Sequence edits to a minibinder against UniProt P40896

The target was the protein with UniProt accession P40896. The site was a largely hydrophobic surface near its C terminus, formed by strands, loops and an adjoining helix.

Target sequence: MLMPKSVALLRIRYTLEAALARGFTTVRDCGGAEGFLKAEIRQGSLNGPRLITCGHAISQTGGHGDLRSGALPASAFDSCSCHFGQVGVVADGVPECYKAAREEFRRGADFIKIMGGGGVASPTDKISNKQFCDDEIKALVDVANSYHTYVTAHAYTAEAIQNCIKLGVKGIEHGNLLDERTAELMAELGCYLTPTLVTYKVMGSDQFSAFLGPENSRKNTEVLYKGIDAMKIAQKKKVKICFGSDLLGPLYGYQTQEFRIRGKVQTTQEILLSATVTPAEMNGLGDKLGQIKPGFIADLLMMKSNPLDDITILDEPESNILFVMKEGRIY

Starting binder sequence: GDEVRIEIYILPGVSPELAERLKEALKELAKELGAKLEVEIRVENGIIRLEVRIDSPEAERLREEILMLLFELIYELMEE

Computed backbone of the complex, before any changes:
């Protein structure tokens, strides 16, 4: 997107304020949210959820986070896209991976996001790609461990997922093409899965499919039909599942539809835990967030109706949320 | 004017201590407001189910006040 940074920043403010109003008191961002946003929210200059951020997602050359056209020279990366909408950085080889991860922590990241496989919306990779060599992934994991946090990876395929988690990656984003063996391994290793089914449903709709080029539309179609099946497998194998939507730009308003989609696969209690207890545990906050107990931070929703009876009320927050409390303050 | 009934579910990870504190606070509120309150509480699998029945000519107005006081009480208990 070629809009000025000032316009992009104003849209991020609206997005964060809207997310808080929809009941999301904490949001984990996997690329693009910078440390200054956390400071503005903490100071009260901006109303928004508590942010858990990775800074930039780390990608290999030609990987999912490398948004350069294949027609551009290798040197073009620094001049074209890095000033606006920069959700990723490129690192090749072990020393560059060390530096990239450390730079994100220097800038205030809480965890490291990597592109462990190909994506839908990237111009120069395929969903079937496995990305990074093993020593590069290990380097990124080693850095995150030294900061007492974790690496999470974008990955769709069983092969990419297994490669990442065997090397110490703690979380998998999306995972639409995982199989039973992969789910068994994730559960054994205590890994977390964050499915994001709504983004593929919305991007595949007639209204929005034009945002994707022909190649990206084909990629999106491939993952659209497999995501629900993959989630059923993960649930059956007792993989720890977190709530996520992965919505970009103008699509962010659809984020609560994820609750409705998950109602077809998970029980209402499983869905609520995936949005509260499980992600708090993943982020090392299981003794501070996600439960209503003494000593926990007062993030509370008061609802008109009981979501245990009907999870779809969470997809209608304007009609069903009476109050949103974050850190004891009502918004 | 009929009796107003409020069913409240509190989750997740709630404690029996929270349940007892909520019960005591609601009884004290009833004394202060002169309202008849019947409070029934169950704790099951980390979920508090709280039923409050208000028998008062002002029951609808009191409903909103009770909800806000419960919200504030839960906040105070979490801060302990």
């Amino acid at each position: 997107m070629l809009m000025p940074k000032s316009v992009a920043l104003l849209r991020i403010r609206y997005t964060l304020e809207a997310a808080l109003a929809r009941g999301f008191t904490t949001v984990r961002d996997c690329g693009g949210a910078e440390g200054f946003l956390k400071a503005e929210i903490r100071q009260g200059s901006l109303n928004g959820p508590r942010l858990i951020t990775c800074g930039h997602a780390i990608s290999q050359t030609g990987g999912h986070g490398d948004l350069r056209s294949g027609a551009l020279p290798a040197s073009a990366f620094d001049s074209c896209s890095c000033h606006f909408g920069q959700v990723g950085v490129v690192a090749d080889g072990v020393p560059e991976c060390y530096k990239a991860a450390r730079e994100e922590f220097r800038r205030g990241a809480d965890f490291i996001k990597i592109m462990g496989g190909g994506g839908v919306a990237s111009p120069t990779d395929k969903i079937s790609n496995k990305q990074f060599c093993d020593d590069e992934i290990k380097a990124l994991v080693d850095v995150a461990n030294s900061y007492h946090t974790y690496v999470t990876a974008h990955a769709y395929t069983a092969e990419a997922i297994q490669n990442c988690i065997k090397l110490g990656v703690k979380g998998i984003e999306h995972g639409n093409l995982l199989d039973e063996r992969t789910a068994e391994l994730m559960a054994e290793l205590g890994c977390y899965l964050t499915p994001t089914l709504v983004t593929y449903k919305v991007m595949g709709s007639d209204q929005f499919s034009a945002f994707l080029g022909p190649e990206n539309s084909r990629k999106n179609t491939e993952v659209l039909y497999k995501g629900i099946d993959a989630m059923k497998i993960a649930q059956k194998k007792k993989v720890k599942i977190c709530f996520g939507s992965d919505l970009l730009g103008p699509l962010y308003g659809y984020q609560t539809q994820e609750f409705r989609i998950r109602g077809k696969v998970q029980t209402t209690q499983e869905i609520l835990l995936s949005a509260t207890v499980t992600p708090a545990e993943m982020n090392g906050l299981g003794d501070k967030l996600g439960q209503i107990k003494p000593g926990f931070i007062a993030d509370l929703l008061m609802m008109k109706s009981n979501p245990l009876d009907d999870i779809t009320i969470l997809d209608e927050p304007e009609s069903n949320i009476l109050f949103v409390m974050k850190e004891g303050r009502i918004y | 004017g009929d009796e107003v009934r409020i069913e409240i579910y509190i989750l997740p990870g709630v404690s029996p201590e929270l349940a007892e504190r909520l019960k005591e606070a609601l009884k004290e509120l009833a004394k202060e407001l002169g309202a008849k309150l019947e409070v029934e509480i169950r704790v099951e699998n980390g979920i508090i189910r709280l039923e409050v029945r208000i028998d008062s000519p002002e029951a609808e107005r009191l409903r909103e006040e009770i909800l806000m006081l419960l919200f504030e009480l839960i906040y105070e208990l979490m801060e302990e």

All structures and effects on binding described here came from computation, not from measurement. The binder had 80 residues, so every higher residue number belongs to the target. Each round applied its edits to the running best, initially the starting design.

1. P12S+L67M+M78Q changed three interface residues. Binder loop residue Pro12 had touched target Val277 and Gln291 and formed a backbone hydrogen bond with Ile292. In the second helix, Leu67 had met Met302, while Met78 had lain against Ile292, Phe296, Ala298 and Leu300. Computed binding went down, and the edits were dropped. The binder could not be placed reliably. Polar side chains at 12 and 78 may have suited their mostly nonpolar surroundings poorly.

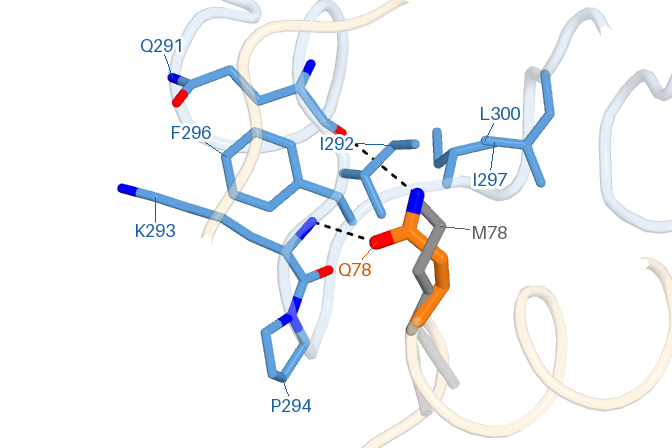
M78Q is shown near target Ile292, Phe296 and Leu300, with the old side chain gray, the new one orange and target residues blue. Each close-up shows one of several predicted models, with close polar atoms joined by dashes; some don't hold up in repeat predictions, and the text doesn't count them.

2. P12Q+S15V+M78Y+E80Y revisited Pro12 and Met78 and altered loop residues Ser15 and Glu80, which had grazed target Pro294 and Gly295, respectively. By the model, this variant was less likely to bind, and the starting design stayed. No dependable pose emerged. Loss of the rigid proline, or a bulky ring replacing flexible methionine, could have spoiled the fit.

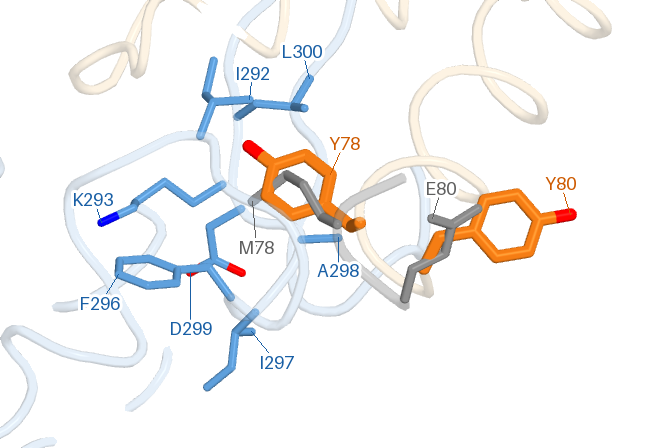
M78Y and E80Y are shown with target Ile292, Phe296, Ala298 and Leu300.

3. L11F+S15D+L33F+K36E replaced first-strand Leu11, which had touched target Leu308, along with Ser15 and two residues outside the interface. The set was expected to enhance affinity and became the running best. Phe11 kept Leu308 and reached Gln269, Leu272 and Leu273, while Asp15 rested on Pro294, although Pro12 lost Gln291 and Val14 lost Ile292. The larger ring plausibly covered more hydrophobic surface on the target helix, but its effect was not isolated.

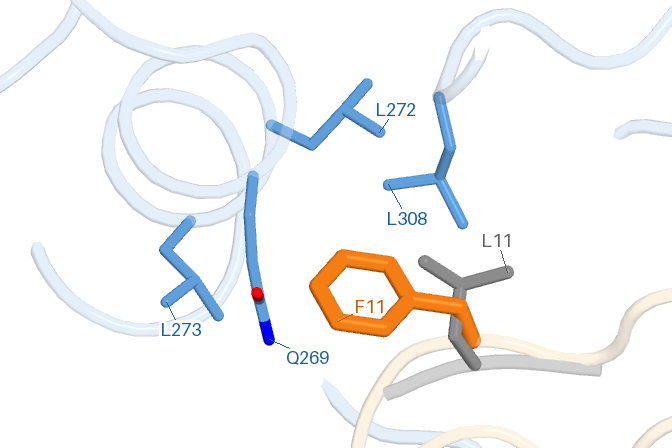
L11F is shown with target Gln269, Leu272, Leu273 and Leu308.

4. A30R+I47F changed Ala30, in the first helix and without lasting target contact, and third-strand Ile47, which had touched target Leu308. Computed binding went down slightly, so neither edit was kept. Phe47 still reached only Leu308. Elsewhere, Tyr9 gained Leu308 and Leu18 gained Ile292, while Asp15 lost Pro294. These contacts did not explain the small decline.

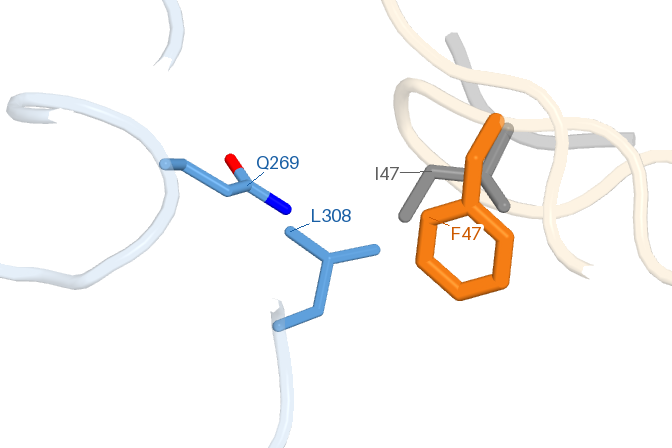
I47F is shown with target Gln269 and Leu308.

5. P12V+E80L replaced Pro12, then against target Leu273 and Val277 and backbone-bonded to Ile292, and Glu80, at the edge of Gly295. The pair was expected to reduce affinity greatly and was discarded. The binder's position became uncertain. Since valine is also nonpolar, proline's shape or backbone constraint may have mattered, though E80L could have contributed.

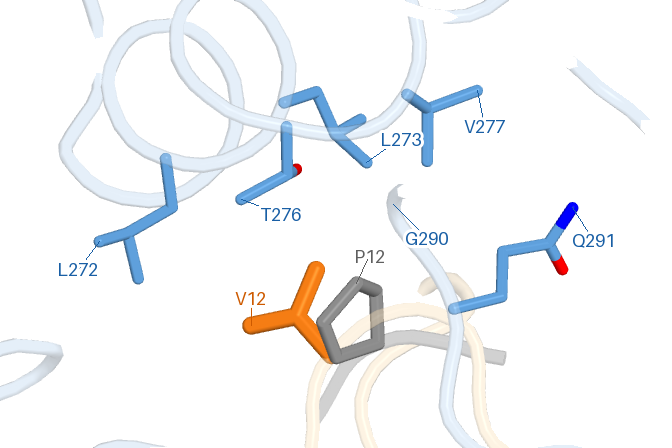
P12V is shown with target Leu273, Thr276, Val277 and Gln291.

6. I8F+A30K+L70M altered one residue each in the first strand, first helix and second helix, none in regular contact with the target. Computed binding went up sharply, and all three edits were carried forward. Phe8 met target Met302 and Leu322, whereas Lys30 and Met70 stayed off the interface. Tyr9 gained a backbone hydrogen bond to Met303, Ile10 moved from Ile292 to Met302, and Phe11 left Gln269 and Leu273. Closer pairing of the binder's first strand with the target strand probably helped, although no single edit could be credited.

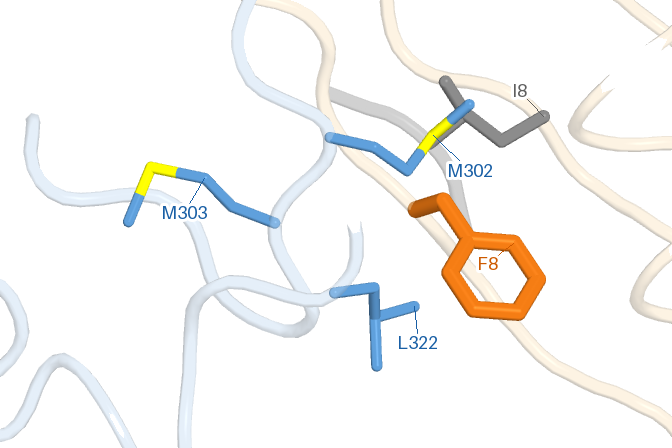
I8F is shown with target Met302, Met303 and Leu322, with the earlier binder superimposed on the new pose.

7. Y9T+G13F+F71Y+L77I spanned the interface. Tyr9 had touched target Ser305 and Asn306, Gly13 had been backbone-bonded to Ile292, and Leu77 had brushed Pro294. Phe71 had occupied a patch including Leu300, Met302, Phe323, Met325 and Ile330. Predicted affinity was essentially unchanged, and the running best stood. Thr9 hydrogen-bonded to the backbone of Ser305 and Asn306, and Tyr71 to that of Phe323, while Phe13 reached Leu272, Leu273 and Leu308. Lost contacts, including Phe8 with Leu322, and repulsion between binder Glu44 and target Asp309 may have offset these gains.

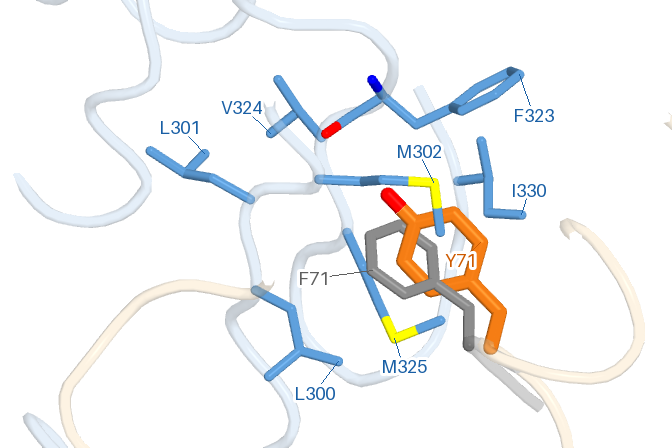
F71Y is shown with target Leu300, Met302, Phe323, Met325 and Ile330.

8. P12L+G13W+D15I+L77Y centred on the loop after the first strand. Pro12 had nestled against target Gly290, Gln291, Ile292 and Leu300, Gly13 and Asp15 had been backbone-bonded to Ile292, and Leu77 had bordered Pro294. The model made this variant far less likely to bind, and it was set aside. It had no well-defined pose. Larger side chains may have kept the loop from the shape its hydrogen bonds required.

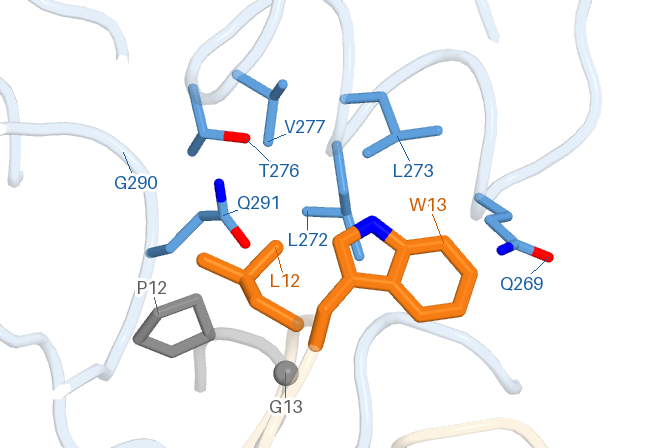
P12L and G13W are shown with target Leu272, Leu273, Thr276 and Gln291, with the earlier binder superimposed on the new pose.

9. F8I+F11W+D15S+M70L restored three starting residues and enlarged position 11. Phe8 had touched target Met302 and Leu322, Phe11 had met Leu272, Leu301, Met303 and Pro307, and Asp15 had rested on Lys293 and Pro294. Met70 had no steady partner. Computed binding went up, giving a new running best. Trp11 lay against Leu272, Ala275, Thr276 and Leu301, keeping the backbone bond to Leu301. Ile8 retained Met302, and Ser15 the bond to Ile292. New contacts of Ile10 with Ile292, Pro12 with Thr276 and Arg21 with Pro294 suggested a closer overall fit, which evidently did not require Phe8 or Met70.

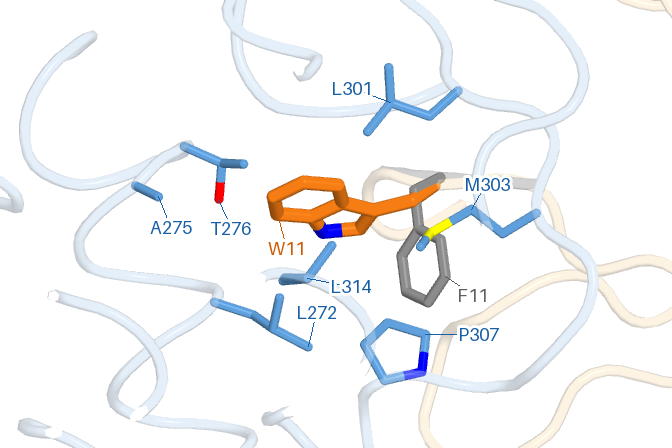
F11W is shown with target Leu272, Ala275, Thr276 and Leu301.

10. Y9T+W11F+E44R replaced Tyr9, which had lain along target Lys304, Ser305 and Asn306, Trp11, between the target helix and Leu301, and second-strand Glu44, which had skimmed Asn306 and Leu308. A large reduction in affinity was expected, and the edits were rejected. The binder shifted: Thr9 hydrogen-bonded to Asn306, Phe11 moved to Gln269, Leu272, Leu273 and Leu308, and Arg44 found no lasting partner. The backbone bonds to Leu301 and Met303 both disappeared, making lost strand pairing the likely cause.

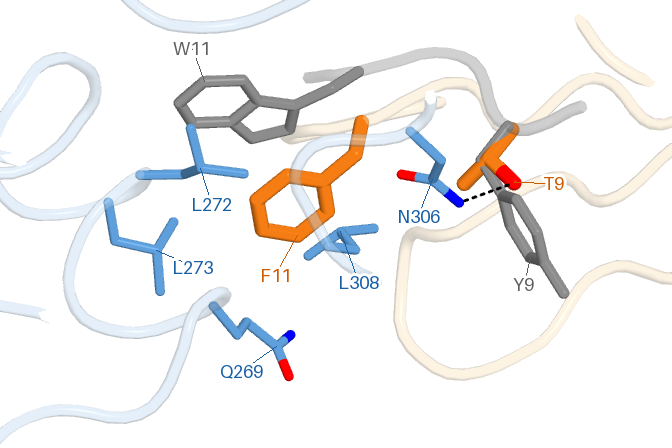
W11F and Y9T are shown with target Gln269, Leu272, Leu273, Asn306 and Leu308, with the earlier binder superimposed on the new pose.

11. E17Y+Y75I edited both helices. Glu17 had touched target Pro294, and Tyr75 had covered Ala298, Met325 and Gly328. Computed binding fell steeply, leaving the running best in place. No trustworthy pose was obtained. The shorter, branched isoleucine may have failed to span the ring's patch, or Tyr17 may have crowded the target loop.

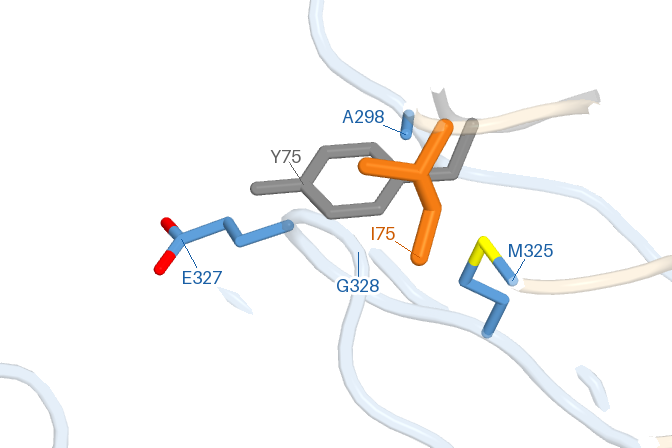
Y75I is shown with target Ala298, Met325, Glu327 and Gly328.

12. R5E+E28R reversed charges in the first strand and first helix, at positions without sustained target contact. By the model, the variant was about as likely to bind, and it was not adopted. Trp11 gained target Phe259, but both new side chains remained off the interface, which probably explained the neutral result.

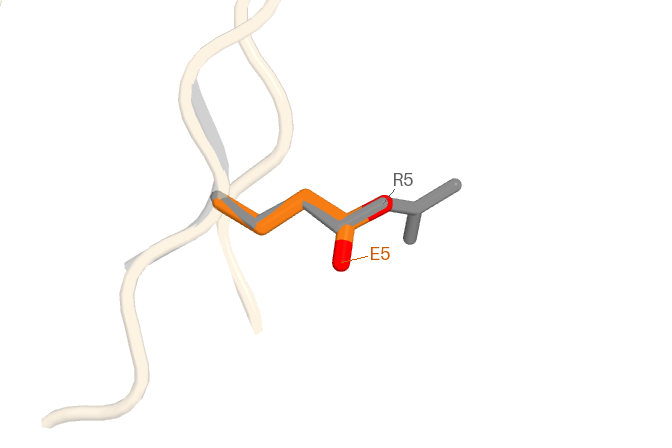
R5E is shown, with no target residue near enough to be drawn.

13. W11F+E28R combined the same helix charge reversal with replacement of Trp11, which had touched target Leu272, Ala275, Thr276 and Leu301. Computed binding held about level, and the running best was retained. Phe11 kept all of these except Ala275, along with the backbone bond to Leu301. Either ring therefore seemed adequate, suggesting that position 11 alone explained neither the gain in round 9 nor the loss in round 10.

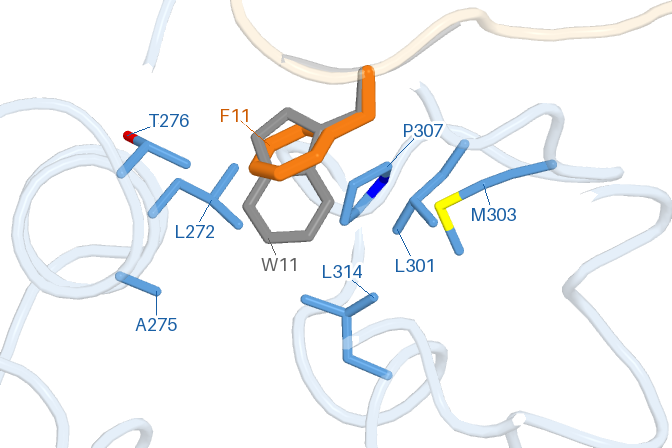
W11F is shown with target Leu272, Ala275, Thr276 and Leu301.

14. R5E+E28R+E40R extended the round 12 pair to second-strand Glu40, also outside the interface. Little change in affinity was expected, and the edits were not kept. None of the new residues engaged the target. Tyr9 lost Lys304 and Trp11 lost Thr276, apparently at little cost.

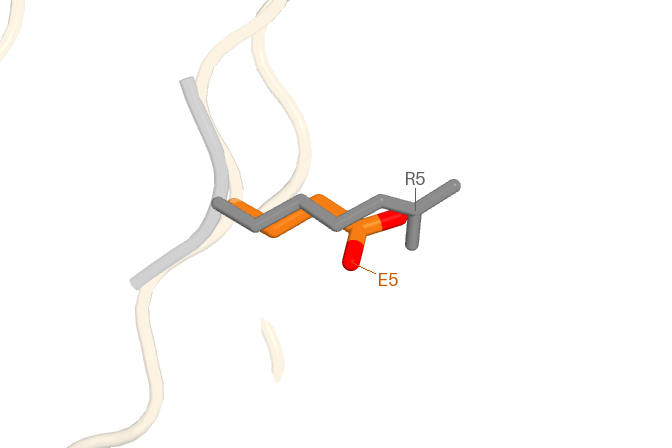
R5E is shown without target residues, none being close enough to draw.

The best design overall came from round 9. It differed from the start by L11W+A30K+L33F+K36E and was far more likely to bind, by the model, with a confidently predicted interface.

Final binder sequence: GDEVRIEIYIWPGVSPELAERLKEALKELKKEFGAELEVEIRVENGIIRLEVRIDSPEAERLREEILMLLFELIYELMEE

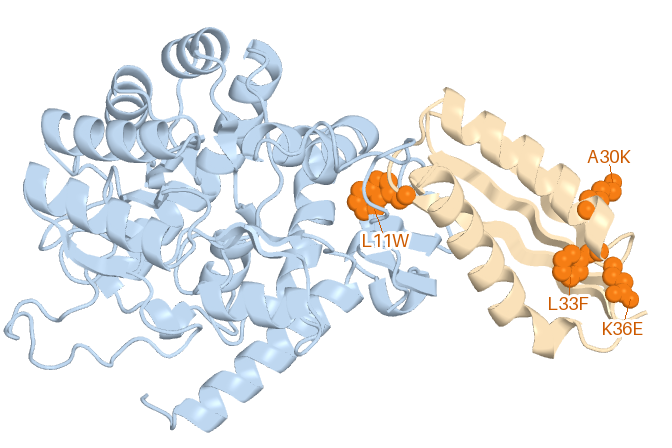
The final complex is shown with the target pale blue, the binder pale orange and side chains that differ from the start as orange spheres.

For this target, the predictions favored backbone pairing supported by hydrophobic side chains. Binder positions 9 and 11 hydrogen-bonded to target Met303 and Leu301, and positions 13 and 15 to Ile292. Nonpolar residues at 8 and 10 covered Met302, and an aromatic ring at 11, either Trp or Phe, sat between Leu272 and Leu301. On the second helix, Leu67, Met68, Phe71, Ile74, Tyr75 and Met78 supplied a broad hydrophobic face for the surface around target Leu300, Phe323 and Met325.

The predictions also favored keeping Pro12, Tyr75 and Met78, since every variant that replaced one lost its defined pose, though always alongside other edits. They disfavored combinations that crowded the loop at positions 12 to 15 or undid the strand pairing, and they showed no benefit from reversing charges at positions 5, 28 and 40.